The target was a DUF1059 domain-containing protein from Bradyrhizobium, and the binder was a nanobody; residues are numbered sequentially along each chain.

Target sequence: MPSFDVRFIKTVCDDTGHEHRACQAAFKVDAVSLSSAAQLAEADFCRQKGVRDWTIFADSMELRTPPALPSAWGG

Starting nanobody: QVQLQESGGGLVQPGGSLRLSCAASGDISGISKVGWYRQSPGKQRELVATISRRGGIIHVYSVKGRFTISRENAKNAWYLQMNSLKPEDTGVYYCHALFEDDSDSWGQGTQVTVSS

Predicted complex (target, then binder):
């Protein structure tokens, strides 16, 4: 089953007025598709934060397939 | 019953931009989120980006910084601004609405072709 990296991000403003993208949580999720991975990660994030709506603590969710596994040595 | 109509697809050169539109007709009050999916030839339809009623955005990493999903409440419309287009972005782009009762609706799709 494919594995996906999922990050929940919030844009926050620091004391000097500069915006930063702060990772609120990161998950590795096994799912059949990006859509399924997003659903599972949303549920996990909500459980971790004790909320029913992930947008209380984050502005965006990024989904990424991990890079392909490194090749074995050519011998 | 909601009908979705996509527009804005076309042929562009690599590095170009397109803005896709999805207009909804009917009762949109139950929509919980709207998203864009794409299907390349010989591949499964896959998620590109979604925006929820409260403005939360989901996107795949491959479009980070290049595609922006947005909503215009006054027109009951959703947009996908696609910048820095690459040949691998070629495919049919579908608008999808998910309702609070777990029902959904799909548009018929709009072709995007990125080629020199």
């Amino acid at each position: 089953m494919p594995s996906f990296d999922v990050r929940f991000i919030k844009t926050v403003c620091d004391d000097t007025g500069h915006e930063h993208r702060a990772c609120q949580a990161a998950f590795k999720v096994d799912a059949v598709s990006l859509s399924s991975a997003a659903q599972l990660a949303e549920a996990d994030f909500c459980r971790q934060k004790g909320v029913r709506d992930w947008t209380i603590f984050a502005d965006s969710m990024e989904l990424r397939t991990p890079p392909a596994l490194p090749s074995a040595w050519g011998g | 019953q909601v009908q979705l109509q996509e527009s804005g697809g076309g042929l562009v050169q690599p590095g170009g931009s397109l803005r896709l539109s999805c207009a909804a007709s009917g009762d949109i009050s139950g929509i919980s989120k709207v998203g864009w999916y794409r299907q390349s030839p010989g591949k499964q339809r896959e998620l590109v980006a979604t925006i929820s009623r409260r403005g939360g955005i989901i996107h795949v990493y491959s479009v980070k910084g290049r595609f922006t999903i947005s909503r215009e409440n006054a027109k009951n419309a959703w947009y996908l601004q696609m910048n820095s287009l690459k040949p691998e972005d070629t495919g049919v782009y579908y608008c999808h609405a998910l309702f609070e009762d777990d029902s959904d609706s799909w548009g018929q799709g709009t072709q995007v072709t990125v080629s020199s």

The structures and the binding outcomes below were all computed by a predictive model, not measured, and are best read as reasonable estimates.

## Round 1: G55I

The first mutation, G55I, replaced a glycine in CDR2 of the binder with a branched, hydrophobic isoleucine. Seemingly, the variant's affinity for the target was much lower than that of the working design, which at this stage was the starting nanobody. G55 had only a marginal contact with the target's D59. With isoleucine in its place, the model no longer settled on a reliable placement at the site, so no new contacts can be described. The added bulk may have been hard to accommodate in this part of the loop. The working design was unchanged.

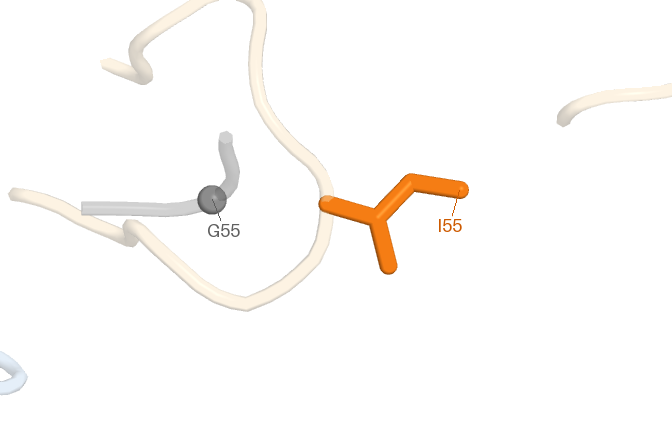
Close-up of G55I, with the old residue in gray and the new side chain in orange; no target residue, which would be blue, lies close enough to be drawn. Here and below, any dashes link polar atoms that lie close in one sampled model; the text goes by what most predictions agree on, which may be fewer bonds.

## Round 2: R54N

R54N exchanged a long, positively charged CDR2 side chain for a short, neutral amide. When it was introduced, the predicted complex with the target was about as tight as before. In the working design, R54 lay against the target's D53 and formed a salt bridge with it. N54 kept a link to D53 through a hydrogen bond and also touched T55, while the neighboring I58 lost its contact with the target's W54. The new polar contacts perhaps made up for the lost charge pairing. With no predicted gain, the mutation was not carried forward.

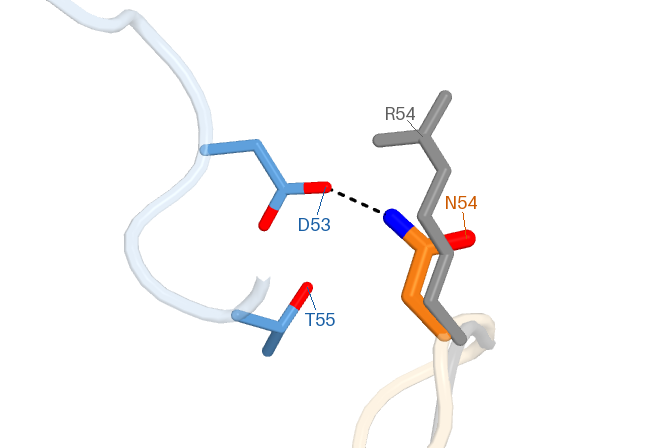
Close-up of R54N beside the target's D53 and T55.

## Round 3: S52T

S52T, also in CDR2, added a single methyl group to a small polar side chain. The variant was likely a tighter binder than the working design, by a plain margin. S52 had only grazed the target's T55, and T52 did little more, reaching the edges of W54 and T55. The larger differences lay elsewhere: the binder's K33, in CDR1, now formed a salt bridge with the target's E42, and I57 touched S60, although I58 lost its contact with A38. The new charge pairing at E42 may account for some of the predicted gain. S52T was carried forward into the working design.

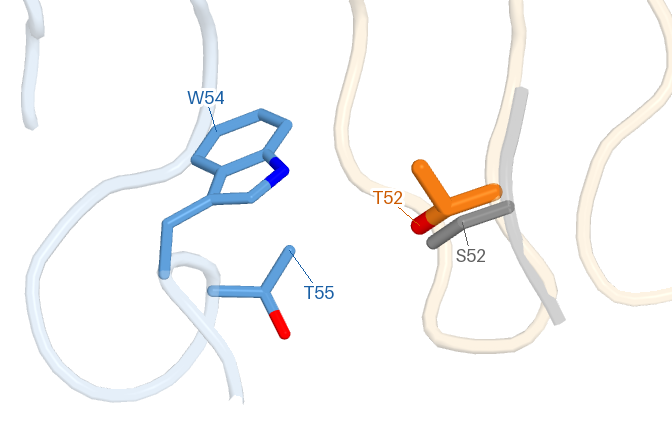
Close-up of S52T with the target's W54 and T55.

## Round 4: R54S and I58V

Two CDR2 mutations were made together: R54S, which removed a charged side chain, and I58V, which trimmed a hydrophobic one slightly. Seemingly, the double variant's affinity for the target fell far below that of the working design. There, R54 formed a salt bridge with the target's D53, and I58 rested on W54 and M61. Neither replacement was placed with any confidence. Losing the charge and some hydrophobic bulk at once may have weakened the loop's hold, but the pair cannot be separated. Both mutations were dropped.

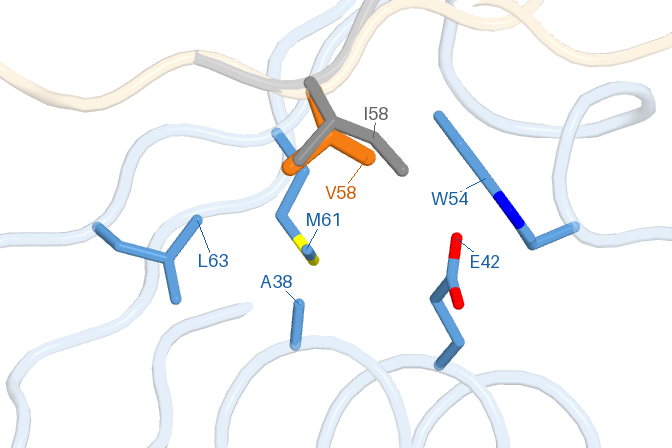
Close-up of I58V, with the target's A38, E42, W54, M61 and L63.

## Round 5: K33T

K33T shortened a CDR1 side chain and removed its positive charge. When it was introduced, the predicted complex with the target became much weaker. K33 had formed a salt bridge with the target's acidic E42, the contact that appeared along with S52T. Threonine is still polar, but it is uncharged and much shorter, so it probably could not replace that interaction. The model gave no dependable position for T33, which leaves its actual surroundings unknown. Lysine stayed in the working design.

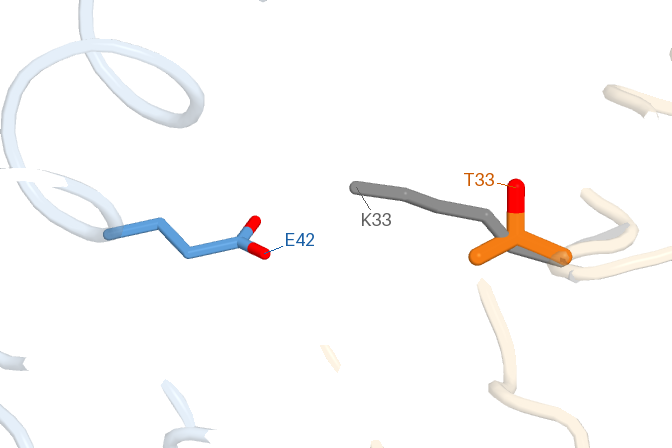
Close-up of K33T, laid onto the earlier design's pose, with the target's E42.

## Round 6: R54K and G56R

This round combined R54K, which exchanged one positively charged side chain for another, with G56R, which put a long, charged side chain where CDR2 had a glycine. The double variant was likely a far looser binder than the working design. R54 had paired with the target's D53, while G56 had lain close to W54, T55 and D59 with only slight contact. Neither new residue could be located reliably. Since R54K kept the charge, the bulk of R56 may have been the greater burden, but the round does not isolate it. Neither mutation was kept.

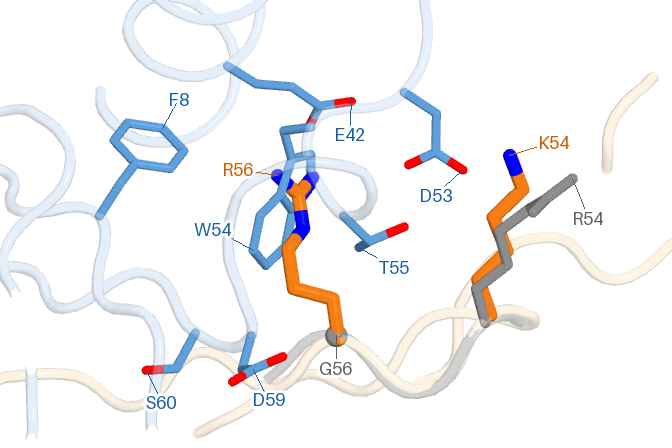
Close-up of G56R and R54K, laid onto the earlier design's pose, near the target's E42, D53, W54, T55 and D59.

## Round 7: I57D

I57D placed an acidic side chain at a hydrophobic position in CDR2. Seemingly, the variant's affinity for the target was far lower than that of the working design. I57 had formed backbone-to-backbone hydrogen bonds with the target's D59 and M61, and its side chain had touched S60. No trustworthy arrangement was obtained for D57, so it is unclear whether any of these contacts survived. A negative charge brought close to the target's own D59 would be expected to be unfavorable, which is one possible reason for the large predicted loss. Isoleucine was retained.

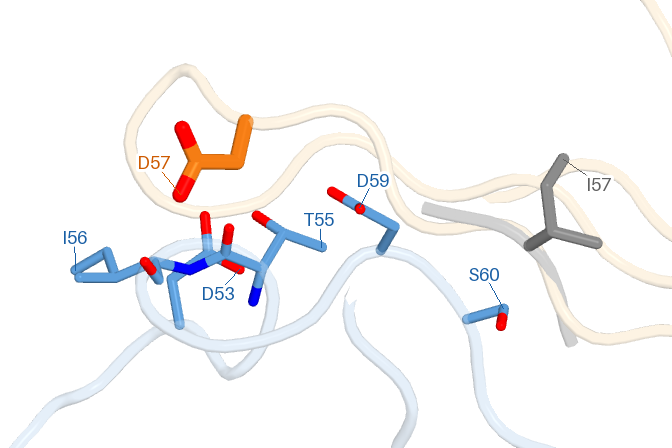
Close-up of I57D, laid onto the earlier design's pose, with the target's D53, T55, I56, D59 and S60.

## Round 8: I58F

I58F replaced the CDR2 isoleucine with a larger, aromatic side chain. When it was introduced, the predicted complex with the target was much weaker. I58 had rested on the target's W54 and M61, an aromatic and a hydrophobic residue. Phenylalanine is hydrophobic too, so polarity offers no explanation. Its greater size may simply not have suited the space available, though the model's uncertainty about where F58 sat prevents a closer reading. The working design kept I58.

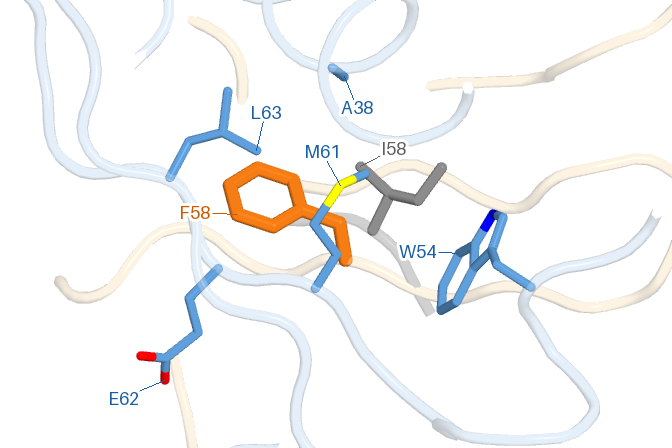
Close-up of I58F, with the target's A38, W54, M61, E62 and L63.

## Round 9: I58A

I58A cut the same side chain back to a single methyl group. The variant was likely a looser binder than the working design, by a plain rather than a large margin. A58 still touched the target's M61 but no longer reached W54. Two contacts beyond the mutated position also disappeared: the salt bridge between the binder's K33 and the target's E42, and the contact of I57 with S60. The smaller hydrophobic surface probably contributed to the predicted loss. The mutation was not carried forward.

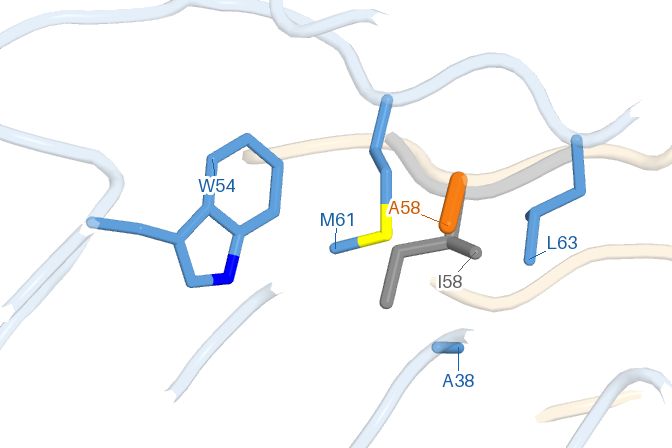
Close-up of I58A, with the target's A38, W54, M61 and L63.

## Round 10: G55D and I58M

Here G55D, which put an acidic side chain at a CDR2 glycine, was paired with I58M, which exchanged a branched hydrophobic side chain for a longer, flexible one. Seemingly, the double variant's affinity for the target was far below that of the working design. G55 had sat at the margin of the target's D59, and I58 had covered W54 and M61. Neither D55 nor M58 was confidently placed. Repulsion between D55 and the target's D59 is one possible cause, but the effect of I58M cannot be told apart from it. The working design stood as before.

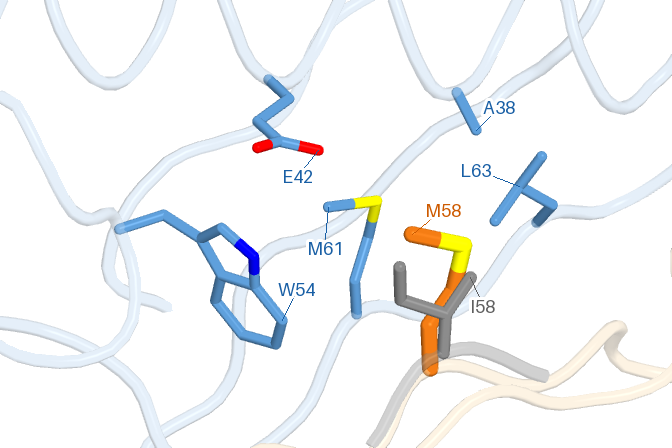
Close-up of I58M, with the target's A38, E42, W54, M61 and L63.

## Round 11: G56K

G56K introduced a long, positively charged side chain at a CDR2 glycine, this time as a single mutation. When it was introduced, the predicted complex with the target became much weaker. G56 had lain close to the target's W54, T55 and D59 while making little contact with them. A lysine might have been expected to pair with the acidic D59, but no reliable pose showed such a contact. The likelier reading is that the site had little room for so long a side chain. Glycine was kept.

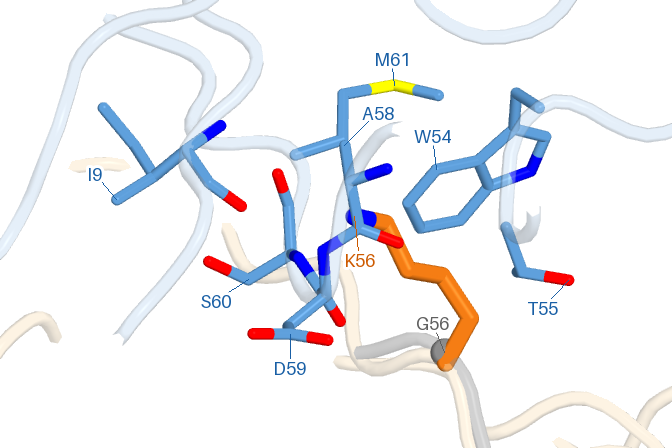
Close-up of G56K, laid onto the earlier design's pose, near the target's W54, T55, D59, S60 and M61.

## Round 12: H59I

H59I replaced a polar ring at the end of CDR2 with a hydrophobic, branched side chain. The variant was likely a tighter binder than the working design, again by a plain margin. The local contacts hardly changed: residue 59 kept its backbone-to-backbone hydrogen bonds with the target's M61 and L63, and its side chain still lay against E62. The binder's K64 even lost its salt bridge with E62. The listed contacts therefore do not explain the predicted gain. H59I joined S52T in the working design.

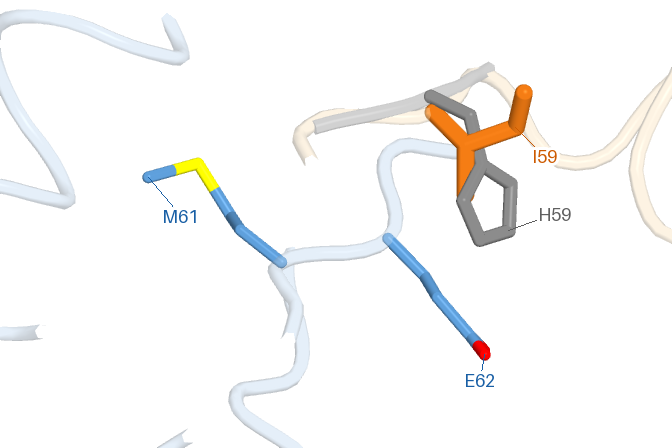
Close-up of H59I, with the target's M61 and E62.

## Round 13: K33F

K33F put a large aromatic side chain in place of the CDR1 lysine. Seemingly, the variant's affinity for the target was much lower than that of the working design. K33 had formed a salt bridge with the target's E42. Phenylalanine has neither a charge nor a polar group to offer this acidic residue, which probably counted against it. No dependable placement was found for F33, so any substitute contacts remain unknown. K33 was retained.

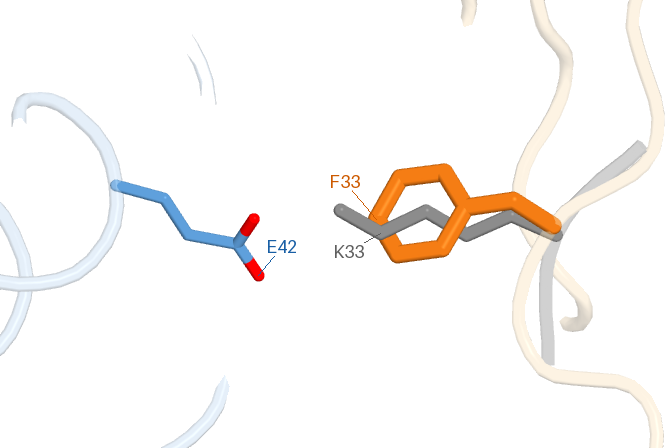
Close-up of K33F, laid onto the earlier design's pose, with the target's E42.

## Round 14: I58L

I58L exchanged isoleucine for leucine, a side chain of the same size and similar hydrophobicity but different branching. When it was introduced, the predicted complex with the target was much weaker. L58 still touched the target's M61, but it reached L63 instead of W54. The binder's K64 regained its salt bridge with E62, yet this did not offset the loss. The changed shape, and with it the missing contact to W54, may be responsible, although so large a predicted effect is surprising for so modest a change. Isoleucine remained.

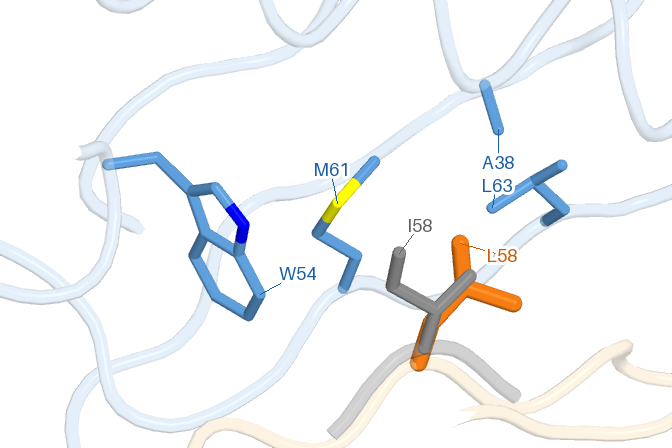
Close-up of I58L, with the target's A38, W54, M61 and L63.

## Round 15: G56W

G56W placed the bulkiest natural side chain at the CDR2 glycine. The variant was likely a far looser binder than the working design. G56 had skirted the target's W54, T55 and D59, and an aromatic ring could in principle have found a partner in W54. No trustworthy pose supported such a contact. Size again seems the most probable obstacle. The glycine stayed in place.

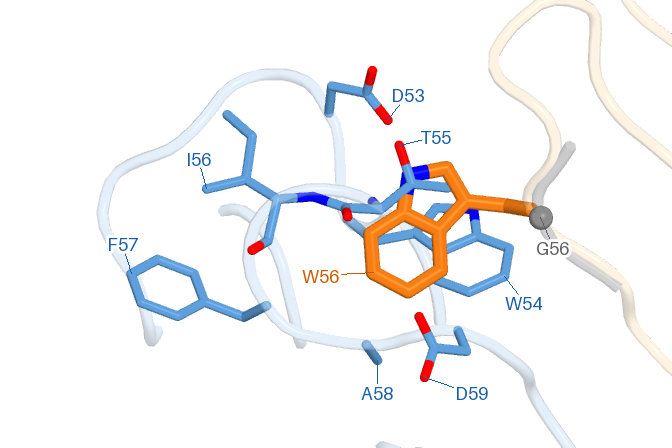
Close-up of G56W, laid onto the earlier design's pose, with the target's D53, W54, T55 and D59 among the residues drawn.

## Round 16: K33H and R54Y

Two mutations were combined: K33H in CDR1, which exchanged lysine for a shorter polar ring, and R54Y in CDR2, which exchanged arginine for a large aromatic side chain with a hydroxyl group. Seemingly, the double variant's affinity for the target was plainly higher than that of the working design. Both earlier salt bridges, K33 to E42 and R54 to D53, were given up. In their place, H33 formed a hydrogen bond with E42 and lay against it, Y54 covered D53 and T55, and I58 gained a contact with E42. The broader surfaces of the two rings may have compensated for the lost charge pairs, but the share of each mutation is unknown. Both were carried forward.

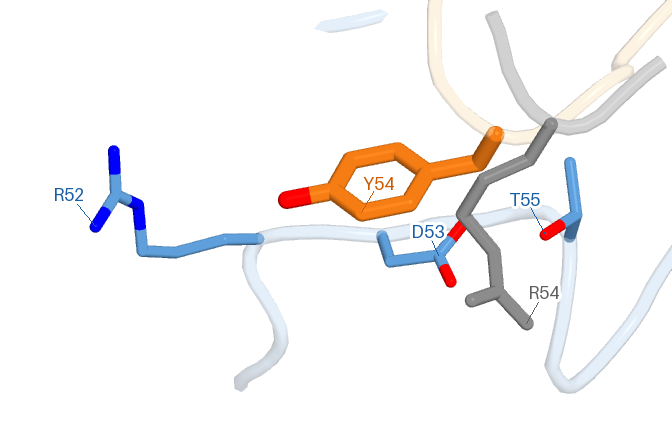
Close-up of R54Y, with the target's R52, D53 and T55.

## Round 17: G56F

G56F put an aromatic side chain at the CDR2 glycine of the updated working design. When it was introduced, the predicted complex with the target became much weaker. G56 still lay at the fringe of the target's W54, T55 and D59. The model could not position F56 with confidence, so no favorable contact with W54 can be claimed. Added bulk is once more the simplest explanation. The mutation was dropped.

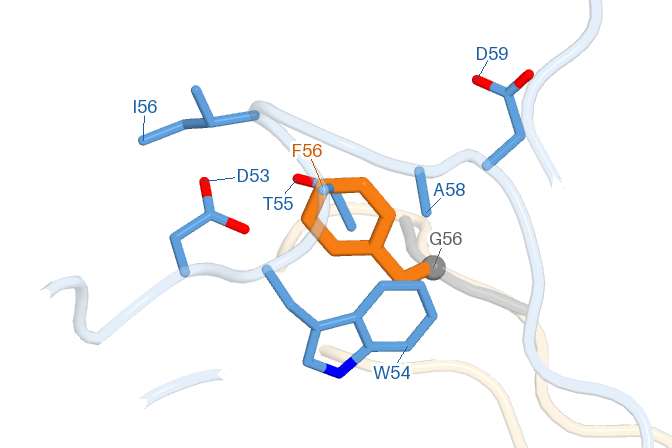
Close-up of G56F, laid onto the earlier design's pose, with the target's D53, W54, T55 and D59 among the residues drawn.

## Round 18: H33R

H33R returned a positive charge to the CDR1 position now held by histidine. The variant was likely a looser binder than the working design, by a plain margin. R33 formed a salt bridge with the target's E42, replacing the hydrogen bond and close contact made by H33. The binder's Y37 also gained a hydrogen bond to S35, but I58 lost its contact with E42. That lost contact may have mattered, though the listed changes do not fully explain the result. H33 was kept.

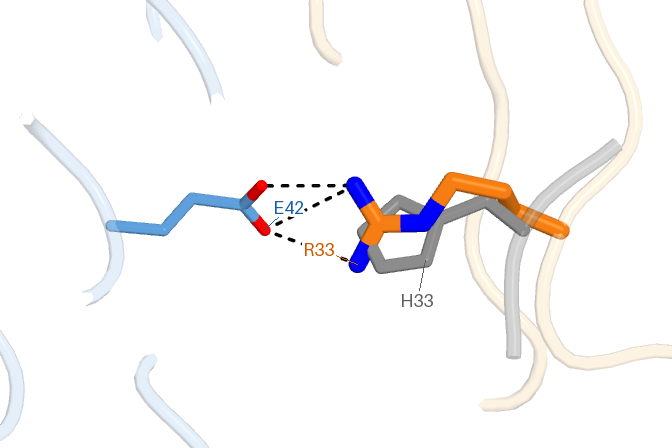
Close-up of H33R, with the target's E42.

## Round 19: G56K and I58D

G56K was tested again, now together with I58D, which put an acidic side chain at a hydrophobic CDR2 position. Seemingly, the double variant's affinity for the target was far lower than that of the working design. I58 had covered the target's E42, W54 and M61, while G56 had made only slight contacts. Neither replacement was reliably placed. An aspartate facing E42 and two hydrophobic neighbors would be expected to fit poorly, but G56K was present too, so the loss cannot be assigned to either mutation. Neither was carried forward.

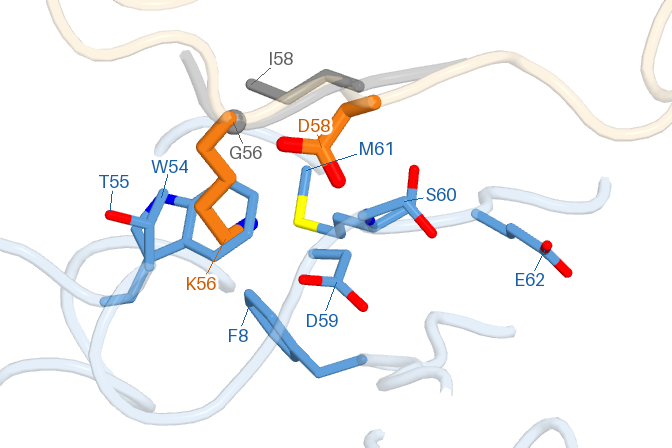
Close-up of I58D and G56K, laid onto the earlier design's pose, with the target's W54, T55, D59, M61 and E62 among the residues drawn.

## The final design

The best design was therefore the one reached in round 16, carrying K33H, S52T, R54Y and H59I. It was predicted to bind far more tightly than the starting nanobody, and its modelled interface was held with moderate confidence.

Final design: QVQLQESGGGLVQPGGSLRLSCAASGDISGISHVGWYRQSPGKQRELVATITRYGGIIIVYSVKGRFTISRENAKNAWYLQMNSLKPEDTGVYYCHALFEDDSDSWGQGTQVTVSS

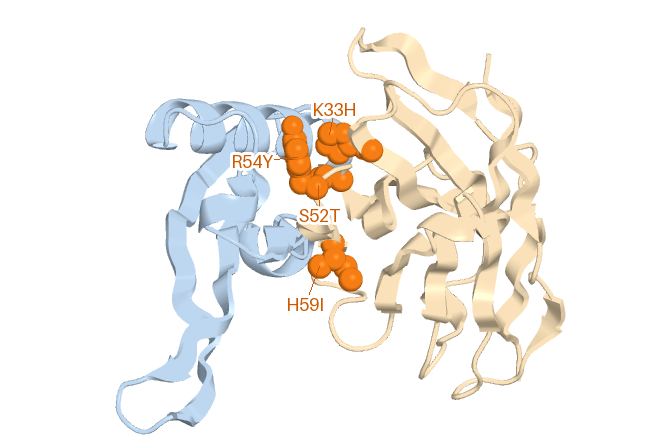
The whole final complex, with the target in pale blue, the binder in pale orange and the side chains that differ from the start as orange spheres.

## What this target wants from a binder

The predictions favor a CDR2 that runs along the target's strand from D59 to L63. Binder residues 57, 59 and 61 supply backbone hydrogen bonds there. At position 57 a hydrophobic side chain is favored over an acidic one, and at 59 isoleucine over histidine, although the contacts do not show why.

Position 58 appears the most exacting. Isoleucine touches E42, W54 and M61, and neither a larger, a smaller nor a differently branched hydrophobic side chain matched it when tested alone. Valine, methionine and aspartate also fared badly, but only alongside other mutations.

Position 33 faces E42, where histidine, introduced together with R54Y, is favored. Threonine and phenylalanine fared badly in place of lysine, and arginine was worse than histidine despite its salt bridge. A positive charge alone is therefore not enough.

Position 54, near D53 and T55, seems more tolerant: asparagine matched arginine in the starting design, and tyrosine belongs to the best one. Position 52 favors threonine over serine. In the framework, L47 and V60 rest on L34, and Y61 lies against R64; these residues were never varied, so their importance is untested.

The clearest thing to avoid is bulk at G56, where lysine, tryptophan and phenylalanine each brought a large predicted loss on their own. G55 deserves similar caution, since isoleucine alone was also strongly disfavored there.